A surface where arginines, acidic side chains and aromatic rings lie close together poses a chemical problem: a binder must pair with each charge without crowding its like, while competing with water for every hydrogen bond. Our example is a galectin from Rhynchophorus ferrugineus, possibly one domain of the full protein. All structures here are computer models, and all binding effects are predicted from them rather than measured.

Target sequence: MAHLSPIPGGLRPGLSIRVRGQAIPAGDRFAINLQSGPASDSATIALHFSVRLNQGYVARNSKRHGTWEQEIGDGPLLIHKGQPFDILIRVDPDRYIVEINGQFFCDFPHRIPFTTVDHIQVSGDVRVSGVTFETRAHGPGAGFHNVTHTTYRNF

The first baseline is a 94-residue minibinder: SYIRRLLNPDLSPEEKLRLFERYERRIVEEGERVVRAGLFSARSLSNLLEDGRDMRTYFEAPGVLSPKKRRIIRQIKRDMQRYLREILEAARRQ

The predicted pose of the binder on its target:
Amino acid sequence: MAHLSPIPGGLRPGLSIRVRGQAIPAGDRFAINLQSGPASDSATIALHFSVRLNQGYVARNSKRHGTWEQEIGDGPLLIHKGQPFDILIRVDPDRYIVEINGQFFCDFPHRIPFTTVDHIQVSGDVRVSGVTFETRAHGPGAGFHNVTHTTYRNF
Amino acid sequence: SYIRRLLNPDLSPEEKLRLFERYERRIVEEGERVVRAGLFSARSLSNLLEDGRDMRTYFEAPGVLSPKKRRIIRQIKRDMQRYLREILEAARRQ
Repeated sequence: MAHLSPIPGGLRPGLSIRVRGQAIPAGDRFAINLQSGPASDSATIALHFSVRLNQGYVARNSKRHGTWEQEIGDGPLLIHKGQPFDILIRVDPDRYIVEINGQFFCDFPHRIPFTTVDHIQVSGDVRVSGVTFETRAHGPGAGFHNVTHTTYRNF
Repeated sequence: SYIRRLLNPDLSPEEKLRLFERYERRIVEEGERVVRAGLFSARSLSNLLEDGRDMRTYFEAPGVLSPKKRRIIRQIKRDMQRYLREILEAARRQ
């Protein structure tokens, strides 16, 4: 397991979660879970973001009360074996917005309320260098701006 | 063997699903045993079981998959057949 931690203050609109790391050169896949509780096998995962390096795509899904829902797998694979990556997950009121290496990748609706999420797990064939929580305020005439910043580092 | 039956083009979709479910149970039972014995990777078994969910979707509704997903499903089928053979061979050498 590469990373497991609480999300300070839980999810709320305006929060962004940044995962920086490197896909292991001989790896098959790794995943980011936004989940309920600290269990490595949580029964409730609001966003399962699985980078399938060998299969050439990214699987996105949710898990509700132990049951996986419908996978979404469209779009290109923007992370390659052995490559450093920067995955940003922004929490908007109606969906997650995901960027990979500064490029828009996908959105994912809140099938499960974001208020159920209190932990992030990163697992699989990955070396995590940092998990950062960035809070942004919506203001008149302005885009998102960082307000607070908390970083977990894996040394 | 399960592999030979699963390859039979004359099976109905329902028959393929039931055969796949037995195949998946066999992977779990034998795979966990050979992983505990140090003869197969726990991560590889986990990835195989995740792929099994995609494979079940294919048997349940094959006409709704995109061309990209169909290609991935064909790759999963080949990988599952190879891994099951490896798991069963490891189990017999125990």

Its helices 3 and 4 face the target's R29, R52, Y57 and W68, with D28 and E71 in nearby loops. Each trial is compared with the baseline, the best design so far.

## Trial 1: G63→E

Taken on its own, G63→E appears to disfavor binding strongly in the model. The binder's G63 lies in a loop and has no lasting target contact, and the variant finds no reliable placement. Contacts do not explain the loss.

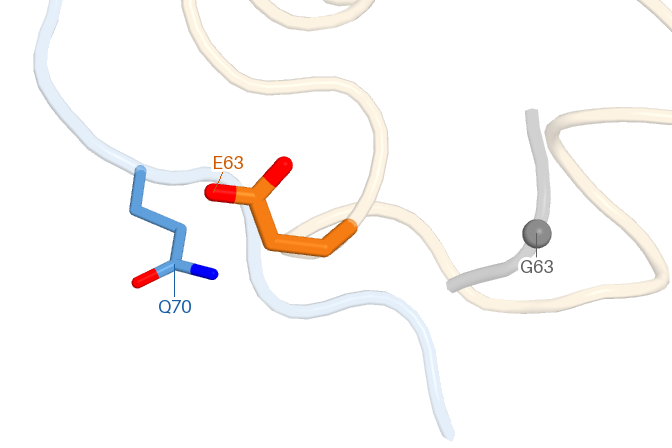
G63→E overlaid on the baseline pose near Q70, with the old residue gray, the new one orange and target residues blue. Here and below, any dashes link polar atoms that lie close in one sampled model; only those that persist from model to model count as bonds in the text.

## Trial 2: N47→S and R53→E

Following N47→S and R53→E, the complex is predicted to be far less stable. On helix 3, N47 hydrogen-bonds to the target's D28 and lies against R29, while R53 rests on the target's W68. The variant's position is uncertain. Serine may be too short and glutamate poorly suited to an aromatic face, but their effects cannot be separated.

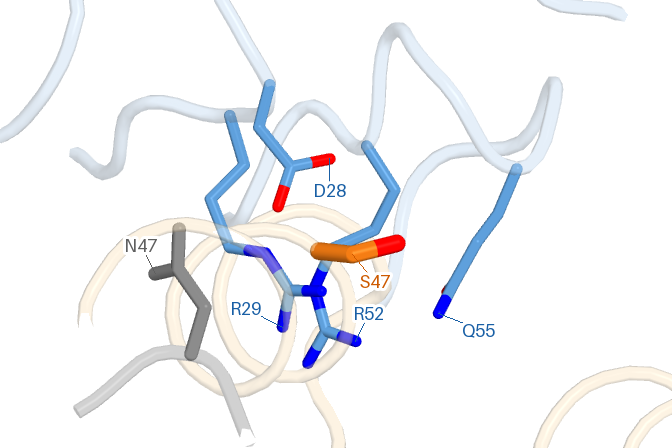
N47→S overlaid on the baseline pose, with the target's D28, R29, R52 and Q55.

## Trial 3: D51→E

In silico, the D51→E variant's affinity falls far below the baseline's. D51, on helix 3, forms salt bridges with the target's R29 and R52 and a hydrogen bond with Q55. Glutamate keeps the charge yet yields no dependable complex, suggesting that side-chain length matters here.

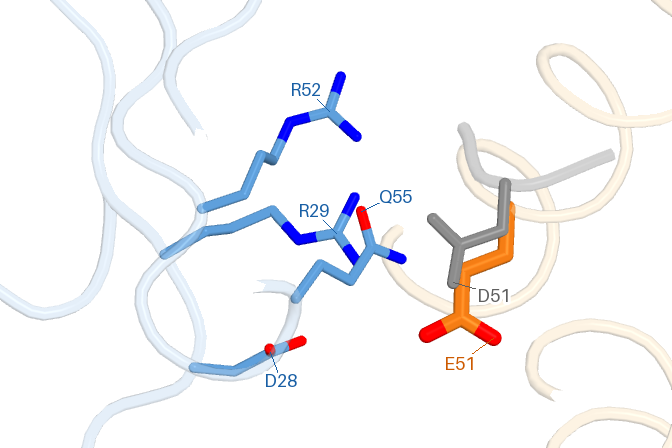
D51→E overlaid on the baseline pose, with the target's D28, R29, R52 and Q55.

## Trial 4: R43→M and R53→M

The form carrying R43→M and R53→M is expected to grip the target much less tightly, and its placement is unresolved. R43, on helix 3, lies against the target's G124 and D125 and pairs with the latter's charge. Methionine offers neither that salt bridge nor a cation for the target's W68, though either substitution could be responsible.

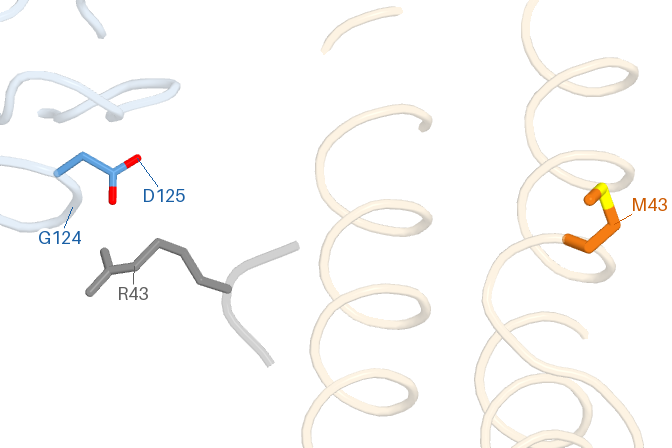
R43→M overlaid on the baseline pose, with the target's G124 and D125.

## Trial 5: D51→Y and R53→I

If D51→Y and R53→I are introduced, the predicted verdict is severe impairment. Tyrosine puts a bulky, neutral ring where a carboxylate meets the target's R29 and R52, and isoleucine shortens the side chain facing W68. Either might explain why no convincing arrangement emerges.

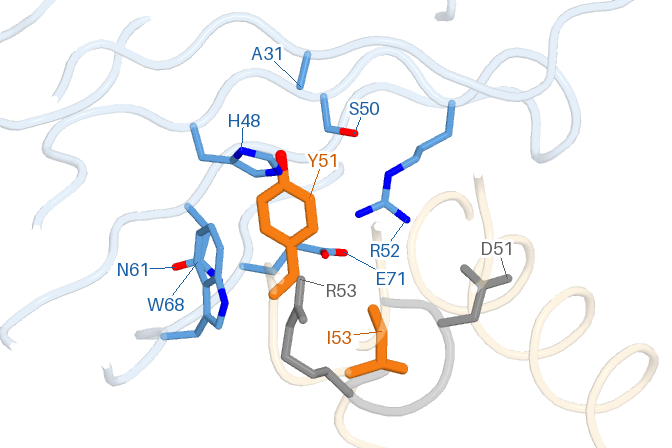
D51→Y and R53→I overlaid on the baseline pose, with target residues including H48, R52, W68 and E71.

## Trial 6: R53→Y

Let's talk about R53→Y. It greatly hurts predicted binding, leaving no trustworthy pose. Tyrosine could in principle stack on the target's W68, but arginine's flexible, positively charged side chain may suit that ring better.

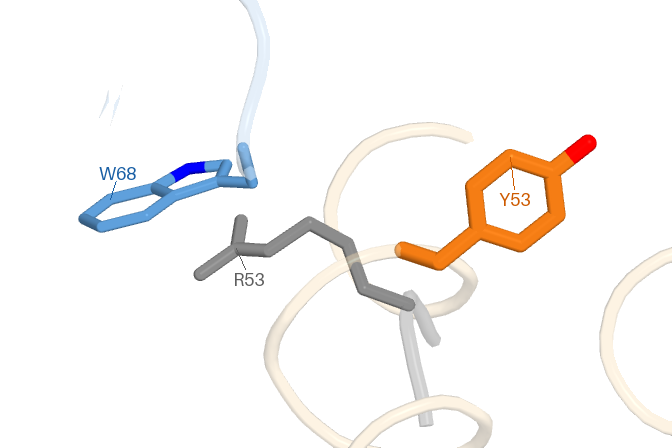
R53→Y beside the target's W68.

## Trial 7: N47→Y and E50→V

Taken together, N47→Y and E50→V appear to weigh heavily against computed binding. Both helix 3 residues meet the target's R29, N47 by packing and E50 through a salt bridge. The variant docks unreliably, perhaps because tyrosine adds bulk, valine removes the charge, or both.

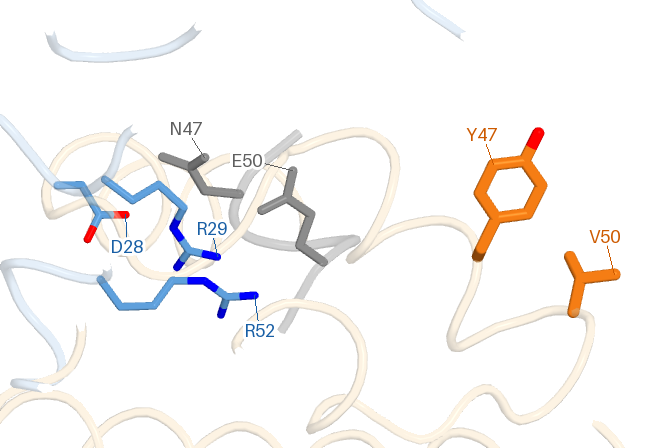
N47→Y and E50→V overlaid on the baseline pose, with the target's D28, R29 and R52.

## Trial 8: E50→L and D54→G

Following E50→L and D54→G, the modelled complex is much less stable and poorly defined. D54, on helix 3, pairs with the target's R52 and hydrogen-bonds to Y57, although it sits near the like-charged E71. Removing it along with E50 plausibly leaves the target's arginines short of partners, but neither substitution is tested alone.

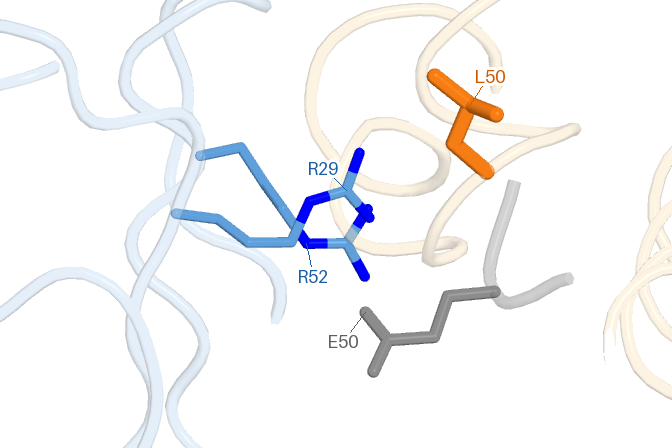
E50→L overlaid on the baseline pose, with the target's R29 and R52.

## Trial 9: I76→Q

In silico, the I76→Q variant's affinity declines steeply from the baseline's, with no settled binding mode. I76, on helix 4, only grazes the target's Q55, which hardly explains so large an effect. Its hydrophobic side chain may help hold the binder's helices together.

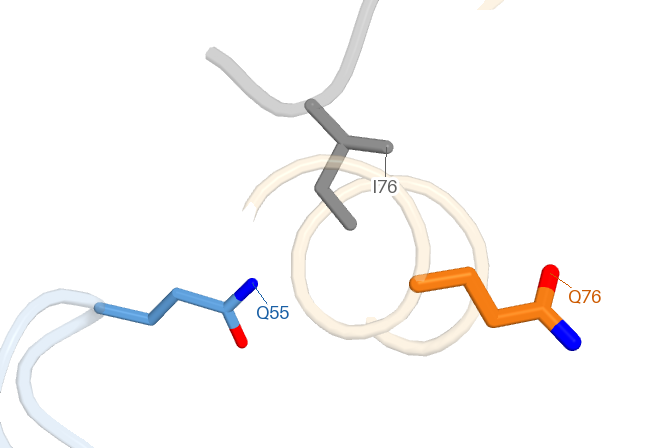
I76→Q overlaid on the baseline pose, with the target's Q55.

## Trial 10: R53→F

The R53→F form is predicted to hold the target far less tightly. Arginine's contact with the target's W68 gives way to an uncertain pose. As with tyrosine, a neutral ring seems a poor substitute, consistent with a cation–π attraction.

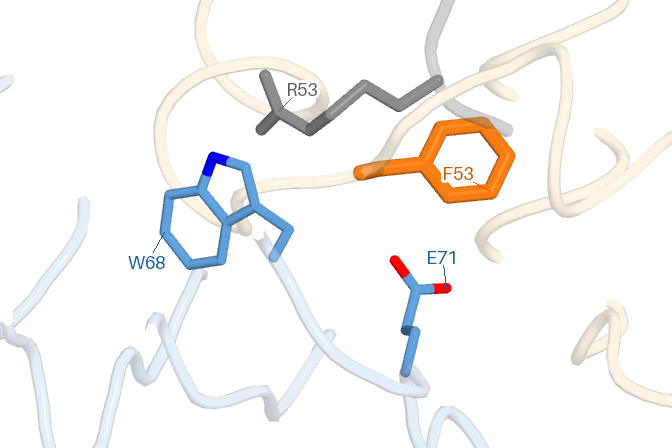
R53→F overlaid on the baseline pose, with the target's W68 and E71.

## Trial 11: N47→D

If N47→D is introduced, the computed verdict is major impairment, with no credible placement. Aspartate keeps the shape but cannot donate asparagine's hydrogen bond to the target's D28. Repulsion from D28 may outweigh any attraction to R29.

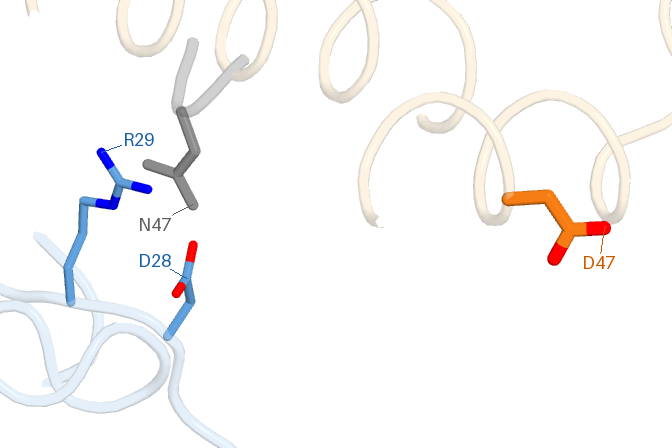
N47→D overlaid on the baseline pose, with the target's D28 and R29.

## Trial 12: E60→R and K68→R

Let's talk about E60→R and K68→R. Together they help predicted binding and enter the baseline. Position 60, on helix 3, has no persistent target contact before or after. On helix 4, K68 lies against the target's Y57 and hydrogen-bonds to the backbone of G75. R68 gives up that packing but bonds to the backbones of both G73 and G75, as suits arginine's broad hydrogen-donating group.

Elsewhere, the binder's R82 gains a salt bridge to the target's D28, and its D79 bonds to Q55 while approaching the like-charged D28. The N47–D28 and D51–R52 links between binder and target disappear. Neither substitution can be credited alone.

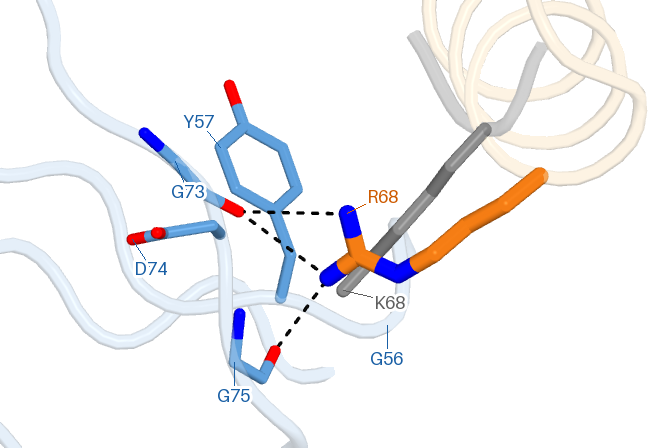
K68→R with the target's G56, Y57, G73, D74 and G75.

## Trial 13: G63→E

Taken on its own in this baseline, G63→E appears about neutral for predicted binding and is not kept. Loop position 63 still has no steady partner. The binder's N47, V64 backbone and S66 gain hydrogen bonds to the target's D28, Q70 and E71, respectively, while its E50 loses contact with H48 and packing against R52, and its R53 leaves W68. These changes may cancel. Comparison with trial 1 suggests that a substitution's effect depends on its background.

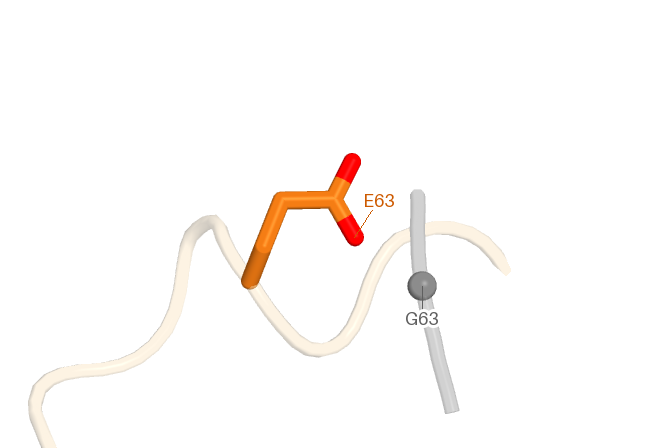
G63→E with the baseline binder overlaid on the new pose, and no target residue near enough to draw.

## Trial 14: R43→Q

Following R43→Q, the complex is predicted to be more stable, and this variant becomes the baseline. Glutamine keeps the packing against the target's G124 but gives up the salt bridge to D125. That pairing is evidently dispensable here, though the contacts do not explain the gain.

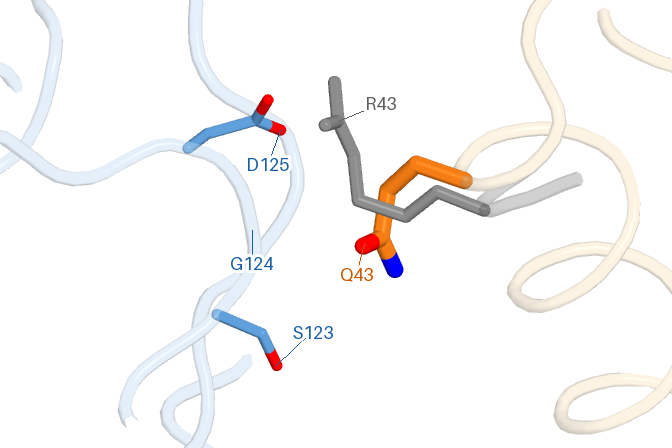
R43→Q with the target's S123, G124 and D125.

## Trial 15: D54→S and T57→D

In silico, affinity with D54→S and T57→D is on par with the baseline's, so neither is kept. Serine trades the salt bridge to the target's R52 and the repulsion from E71 for hydrogen bonds to both, and keeps the bond to Y57. Position 57 on helix 3, previously without a steady contact, now brushes the target's E69 and Q70.

The binder's D51 regains its bridge to R52, but its Q43, R68 and Q75 lose contacts with G124, G73 and N54, respectively. Gains and losses seem to balance.

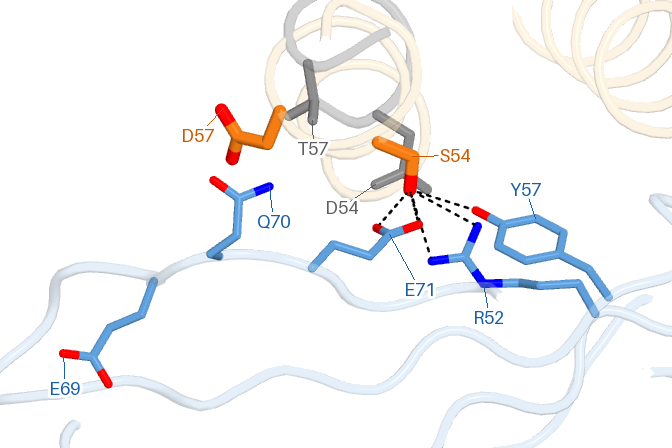
D54→S and T57→D with the target's R52, Y57, E69, Q70 and E71.

## What the target wants

The best design carries R43→Q, E60→R and K68→R. It is predicted to bind far better than the starting design, with a confidently modelled interface.

Final sequence: SYIRRLLNPDLSPEEKLRLFERYERRIVEEGERVVRAGLFSAQSLSNLLEDGRDMRTYFRAPGVLSPRKRRIIRQIKRDMQRYLREILEAARRQ

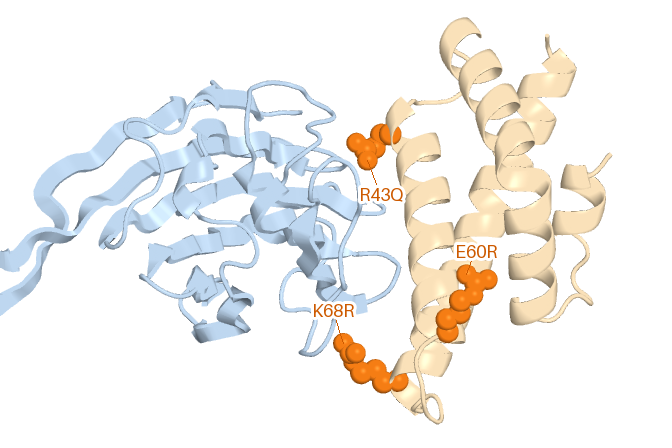
The final complex, with the target pale blue, the binder pale orange and the substituted side chains as orange spheres.

On helix 3, the predictions favor acidic E50 and short, acidic D51 facing the target's R29 and R52, neutral N47 beside R29, and arginine at 53 against W68. Position 54 suits a small polar group that reaches R52 and Y57: aspartate, or serine when accompanied by T57→D. At 43, glutamine is preferred to arginine.

On helix 4, they favor R68, introduced together with R60, donating hydrogen bonds to the target's G73 and G75 backbone. The binder's I72 covers Y57, its Q75, I76 and D79 surround Q55, and its R82 and Y83 engage D28.

Judging from the starting background, the changes to avoid are lengthening D51, making position 47 acidic, putting an aromatic ring at 53 and replacing I76 with glutamine. Hydrophobic replacements for the acids also fare badly in the predictions, though they are tested only alongside other substitutions.